# Side-chain preferences of a minibinder against SepF

A phenylalanine lies among aliphatic side chains on the strands of SepF, a cell division protein from Nanoarchaeota. A 90-residue minibinder was modelled against this surface and the target's N-terminal segment.

Target sequence: MVSLPFFKKKEEKIGNYIEVVPVEKTEESKILIRVFVLKDSSDVKAIVDTLREGNTIVFIDIREFKKTKDIVELKRVINRIKSVVNAINGDIAGVGGDWIIATPSFVRIWRVKETPEVSLEEK

Starting binder sequence: SIELSEEELKYYGAKGMKLILKAANNGGKKKPLTEKEREEIIKELKEIASIFEKSPQKDAILIFPKVGISIPLSTFIDMLKAIIELLENN

Predicted structure:
Amino acid sequence: MVSLPFFKKKEEKIGNYIEVVPVEKTEESKILIRVFVLKDSSDVKAIVDTLREGNTIVFIDIREFKKTKDIVELKRVINRIKSVVNAINGDIAGVGGDWIIATPSFVRIWRVKETPEVSLEEK
Amino acid sequence: SIELSEEELKYYGAKGMKLILKAANNGGKKKPLTEKEREEIIKELKEIASIFEKSPQKDAILIFPKVGISIPLSTFIDMLKAIIELLENN
């Protein structure tokens, strides 16, 4: 049973797979969530391809990239992601300095003030 | 530290994911969450994050088939905190 949805991965030493079912089903659009670890610029393609699907909230862990790349490279990668987010009319924000959240058009990141440089759009 | 039962992990995991999706779905609606609704979501998310942070089971893998994700509890805690920060930066 537990192996079908995630059969590709090798059993980890904890063996502790907890299948969680939401308490309540939503009738609206099916929303997916993906988590990416950004290690270098080659990871950007999978991120933007996922965003173009238009139904996925993307959480991007940038800690590894920040450890190995300079700020210029980080800004370049963020601008590539931001360009796609703008094209799909989504939203993007940096969170806690270590994460980027990018969203499809039906999700808005609520702000009182502009977040750091990851968002170019003014609403 | 407080070890959670499988039932507790399922319950709080499901509740946390429901709240994440409710916060995310807000932008797809014509109106945002009311201030009262936002404050309640923040409160509930903080309670769940606090419960999970006290647990030693950070490497337990939570599987959420309806949103297509499988992640360690530690990553789920980070997601809860990210959503809390987004809602608080209103």

All structures were computed, and each outcome reflects a prediction about the interface, not a measured affinity. Each design was compared with its parent, the best design up to that point.

## Helix 3 and the region around strand 2

L86Y, in binder helix 3, was predicted to be harmful. Leu86 had rested against target Val95 and Ile109, whereas the tyrosine design could not be placed reliably. A larger, more polar side chain may have suited this aliphatic patch poorly.

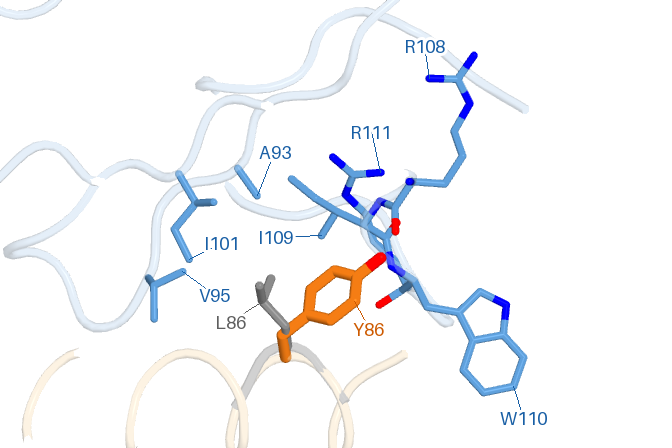
L86Y laid onto the parent's pose, with the old side chain gray, the new one orange and target residues, including Val95 and Ile109, blue. Dashes in these pictures mark polar contacts in a single prediction; the discussion ignores those that don't recur across predictions.

In strand 2, G68L was computed to be unfavorable. Gly68 had only grazed target Leu32 and Ile33, and no dependable pose emerged with leucine. The position may need glycine's small size or backbone freedom.

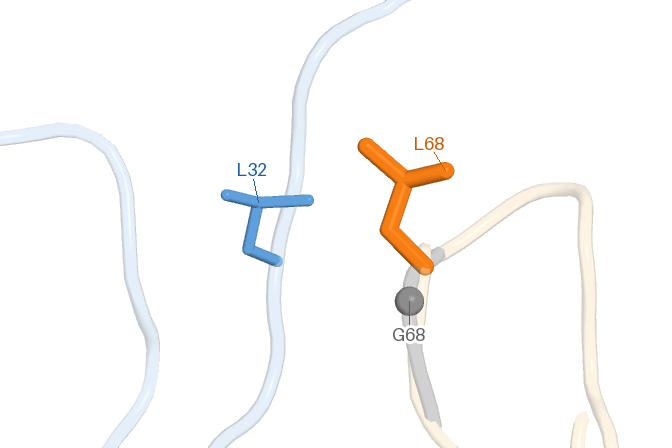
G68L beside target Leu32.

The neighboring substitution I69L was predicted to be helpful, and this design became the parent. Ile69 had contacted target Ile33 and Val35. Leu69 kept only Ile33, while binder Val67 gained contact with target Leu32. Moving the side-chain branch away from the backbone perhaps let the local packing settle.

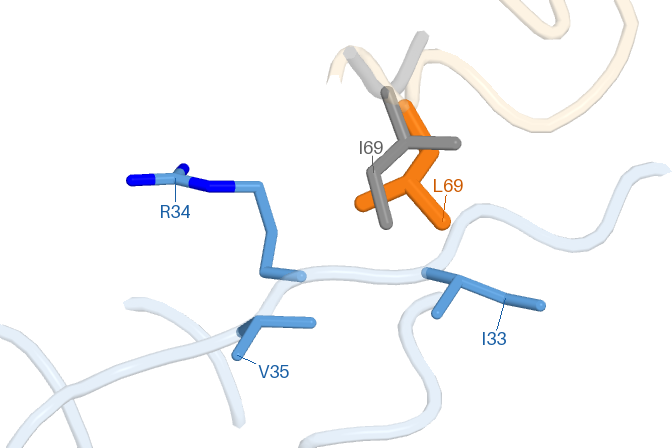
I69L with target Ile33, Arg34 and Val35.

P65V, in the loop before strand 2, was computed to be unfavorable. Pro65 had lain against target Glu19, but with valine the binder's placement was uncertain. Proline's rigid ring may have held the loop in shape.

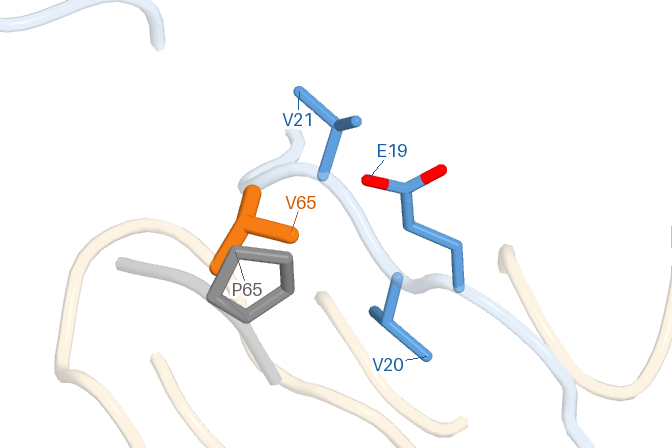
P65V near target Glu19, Val20 and Val21.

## Along helix 1

A23L was predicted to be harmless but offered no gain and was not kept. Ala23 had brushed target Arg108 and Trp110, and leucine found no consistent partner. Binder Val67 lost its contact with target Leu32, and binder Asn90 its backbone hydrogen bond to target Val112, at no evident cost.

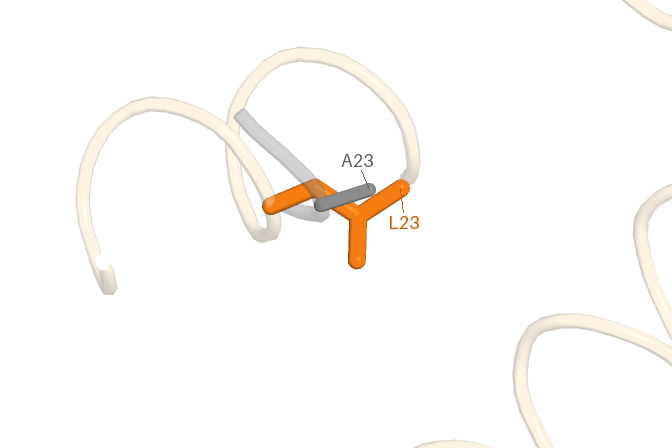
A23L, with no target residue near enough to draw.

The computed effect of A14L was unfavorable. Ala14 had lightly touched target Val20, Val21 and Val23. Leucine packed against Val20, but binder Leu62 lost contact with target Ile18, suggesting that the added bulk disturbed neighboring packing.

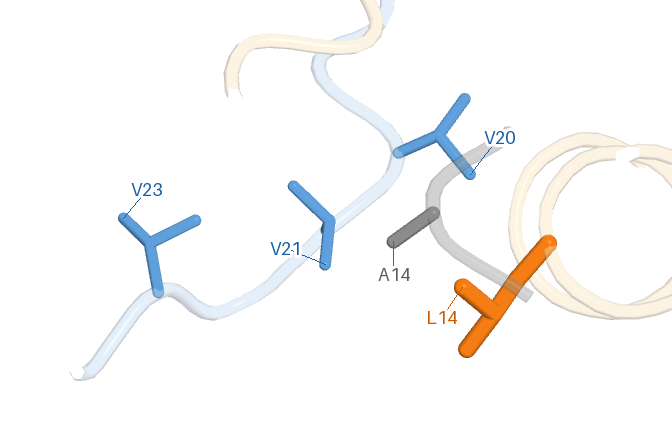
A14L with target Val20, Val21 and Val23.

A24L was predicted to be very helpful and was carried forward with I69L. Ala24 had scarcely reached target Ile57, Val107 and Arg108. In a shifted pose, Leu24 packed against target Ile57 and Phe59, and binder Met79 gained target Val35. Leucine probably filled hydrophobic space that alanine had left open.

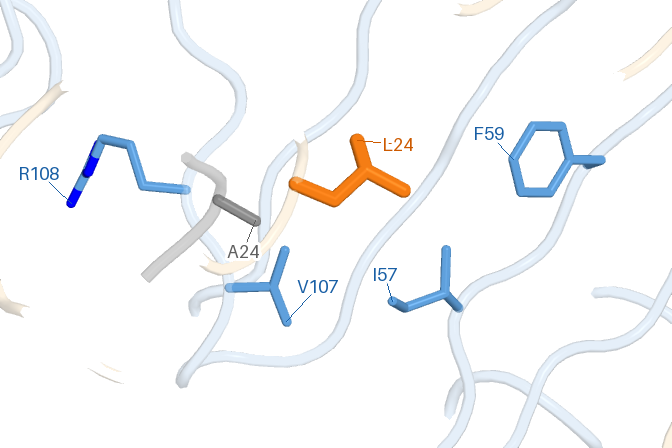
A24L among target Ile57, Phe59, Val107 and Arg108.

## Helices 1 and 3 over the target's strands

In helix 3, A82T was computed to be neutral, leaving the parent unchanged. Ala82 had contacted target Trp99, and threonine also reached Phe59, Val95 and Ile101, while binder Lys10 gained target Glu19. The cost of burying a hydroxyl group may have offset the extra packing.

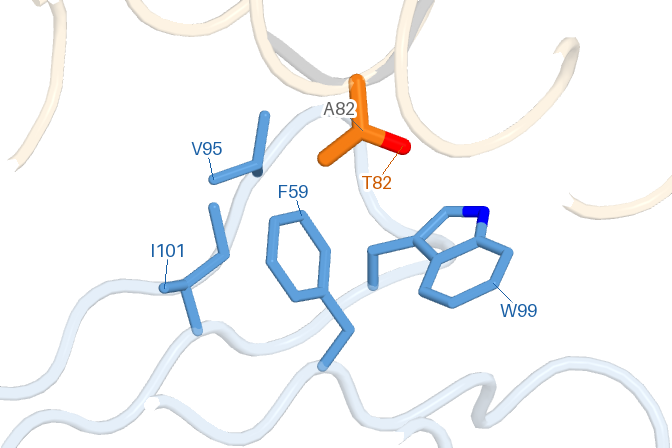
A82T with target Phe59, Val95, Trp99 and Ile101.

Back in helix 1, L24V was predicted to be harmful. Leucine's packing against target Ile57 and Phe59 gave way to glancing contacts with Ile57 and nearby residues. Valine was apparently too short, and a new backbone hydrogen bond between binder Ala23 and target Trp110 did not compensate.

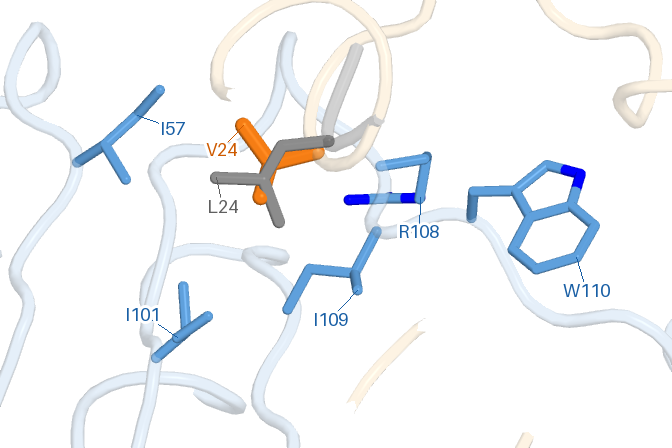
L24V near target Ile57, Ile101 and Ile109.

I20F, a helical turn away, was computed to be strongly unfavorable. Ile20 had only skimmed target Phe59, whereas phenylalanine packed against both Phe59 and Ile33. Binder Leu24 lost its own contact with Phe59, so the ring may have displaced a more valuable interaction.

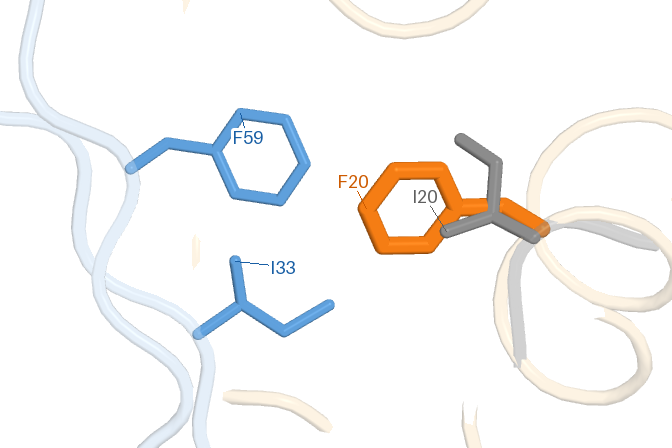
I20F beside target Ile33 and Phe59.

The helix 3 substitution L86M was predicted to be harmful. Methionine met target Val95 and Ile109 just as leucine had, so the contacts did not explain the result. Its flexible chain may have been costlier to hold in place.

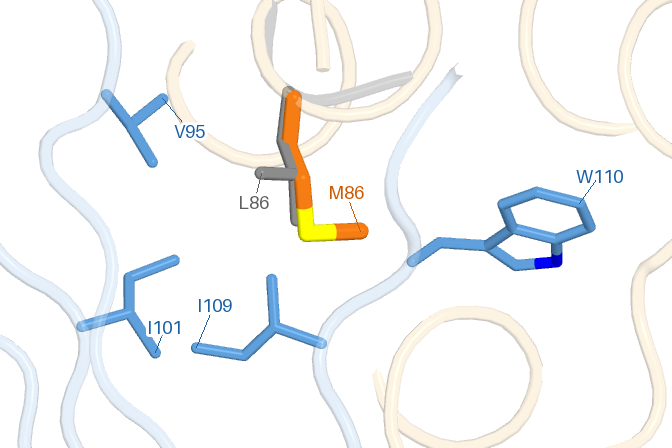
L86M with target Val95, Ile101, Ile109 and Trp110.

For M79Y, in the same helix, the computed outcome was very unfavorable. Both side chains lay against target Val35 and Phe59, leaving no change of partners to account for the drop. A rigid, hydroxyl-bearing ring perhaps fitted less well than pliable methionine.

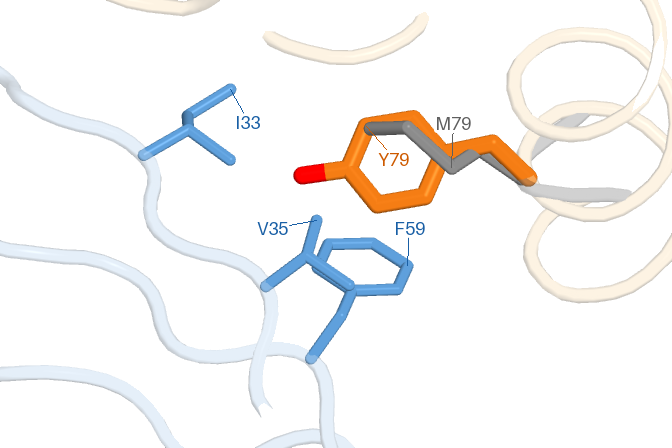
M79Y with target Ile33, Val35 and Phe59.

L86A was predicted to be very harmful. Where leucine had packed against target Val95 and Ile109, alanine made only faint contact with them and with Trp110. The truncation probably left this hydrophobic patch poorly covered.

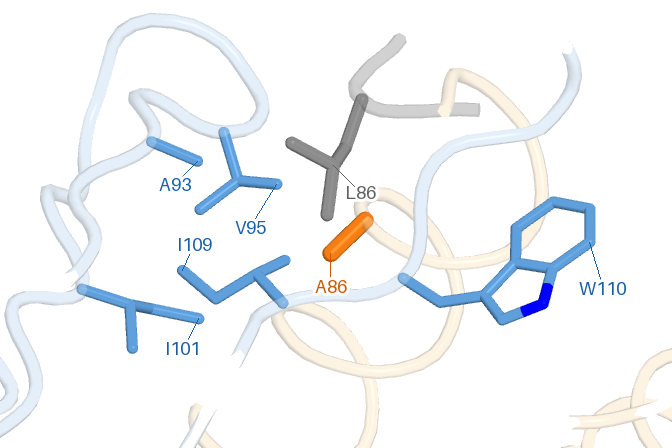
L86A near target Val95, Ile109 and Trp110.

L86Y, now made in the I69L/A24L parent, was computed to be strongly unfavorable. Tyrosine gave up target Val95 and Ile109 for contact with Ala93 and a hydrogen bond to Asp91. The pose shifted: binder Asn25 and Ala82 gained target Phe106 and Val95, respectively, while binder Pro32 and Met79 lost target Trp110 and Val35. The ring seemed unable to fit leucine's place.

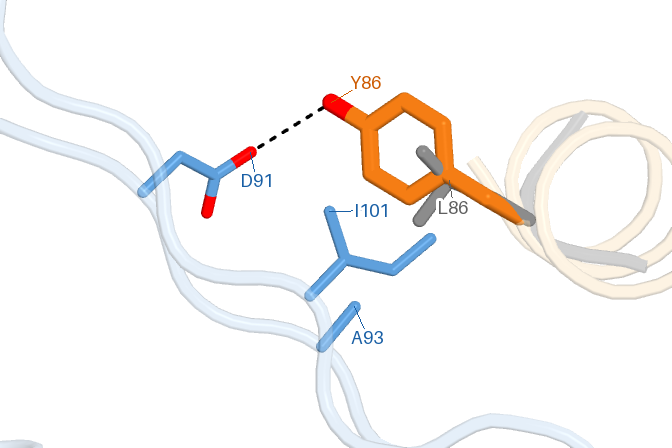
L86Y with target Asp91, Ala93 and Ile101.

In helix 1, L24Y was predicted to be highly harmful. Tyrosine kept target Ile57 and added Ile101, Thr103, Val107 and Ile109, but lost Phe59. The pose moved, and binder Pro32 parted from target Trp110. Taken with alanine and valine, this suggested a space best matched by leucine's intermediate size.

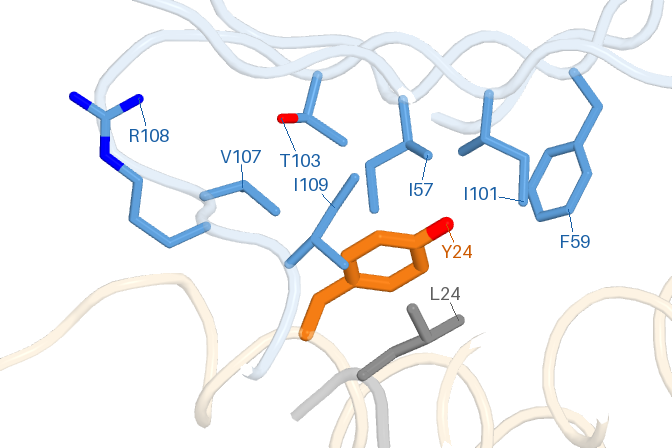
L24Y among target Ile57, Phe59, Ile101, Thr103, Val107 and Ile109.

A82V, in helix 3, was computed to be favorable and joined the parent. Valine retained alanine's contact with target Trp99 and added Phe59, Val95 and Ile101. As the pose shifted, binder Thr75 met target Val35, and binder Glu85 hydrogen-bonded to the backbone of target Gly96. Similarly shaped threonine had reached the same partners as valine, so the advantage plausibly came from having a methyl in place of the hydroxyl.

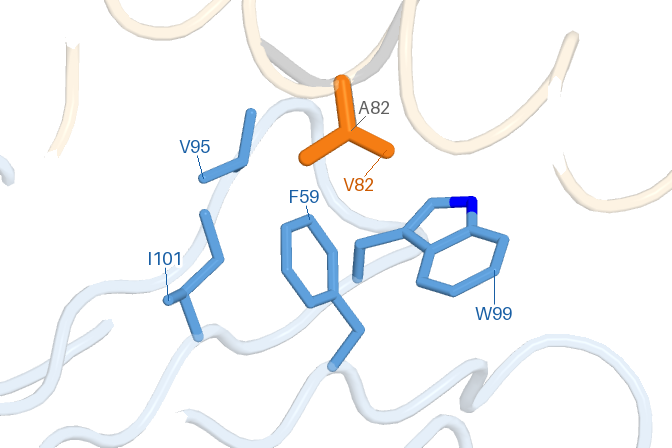
A82V with target Phe59, Val95, Trp99 and Ile101.

At the same position, V82Y was predicted to be very harmful. Tyrosine kept target Val95 and Trp99, hydrogen-bonding to the latter, but lost Phe59 and Ile101. Binder Thr75 and Met79 left target Val35, and binder Asp78 left Trp99, although binder Leu33, Arg38 and Leu87 gained target Trp110. The ring may have pried part of helix 3 off the strands.

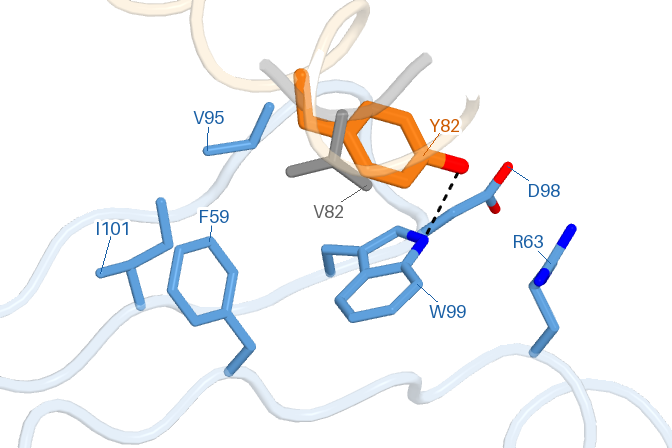
V82Y near target Phe59, Val95, Trp99 and Ile101.

## The loop between the binder's strands

V67K was predicted to be harmless, without benefit, and was not retained. Lysine preserved valine's packing and backbone hydrogen bond with target Ile33, and traded contact with Leu32 for a hydrogen bond to the backbone of target Glu28. Binder Glu85 lost its bond to target Gly96. Backbone pairing may have mattered more here than side-chain identity.

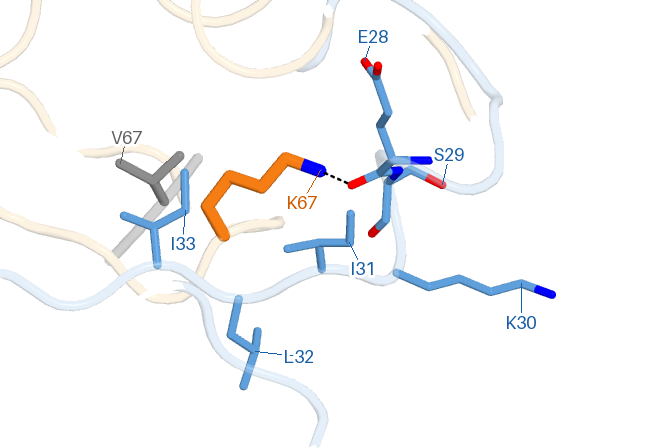
V67K with target Glu28, Leu32 and Ile33.

## The assembled interface

The best design carried A24L/I69L/A82V. It was computed to be far more favorable than the starting binder, and its interface was predicted with confidence.

Final binder sequence: SIELSEEELKYYGAKGMKLILKALNNGGKKKPLTEKEREEIIKELKEIASIFEKSPQKDAILIFPKVGLSIPLSTFIDMLKVIIELLENN

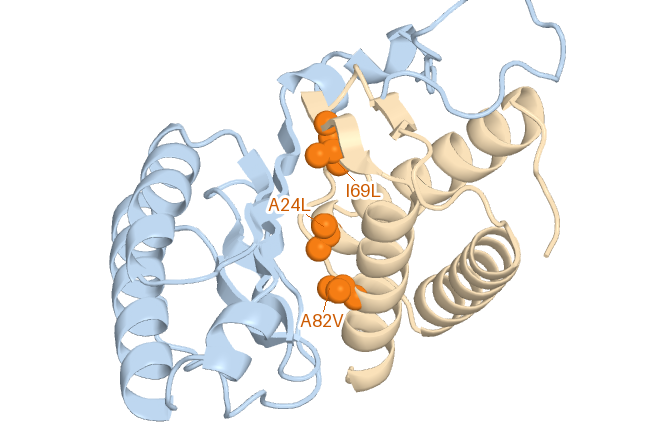
The final complex, with the target pale blue, the binder pale orange and side chains that differ from the start as orange spheres.

The predictions favored medium-sized, nonpolar side chains over the target's strands. Binder Leu24, Met79, Val82 and Ile83 converged on target Phe59, while binder Leu86 covered target Val95 and Ile109. Among the residues compared, leucine was preferred at binder positions 24, 69 and 86, isoleucine at 20, methionine at 79 and valine at 82.

Around this core, the model paired the backbones of binder Ile63 and Val67 with target Ile18 and Ile33, and position 67 also accepted lysine. Binder Asp78 formed a salt bridge with target Arg63, though that position was never varied.

The predictions argued against aromatic rings at binder positions 20, 24, 79, 82 and 86, even where they added contacts or hydrogen bonds. They also disfavored shortening Leu24 or Leu86, placing methionine at 86, replacing Pro65 with valine, and enlarging Ala14 or Gly68 to leucine.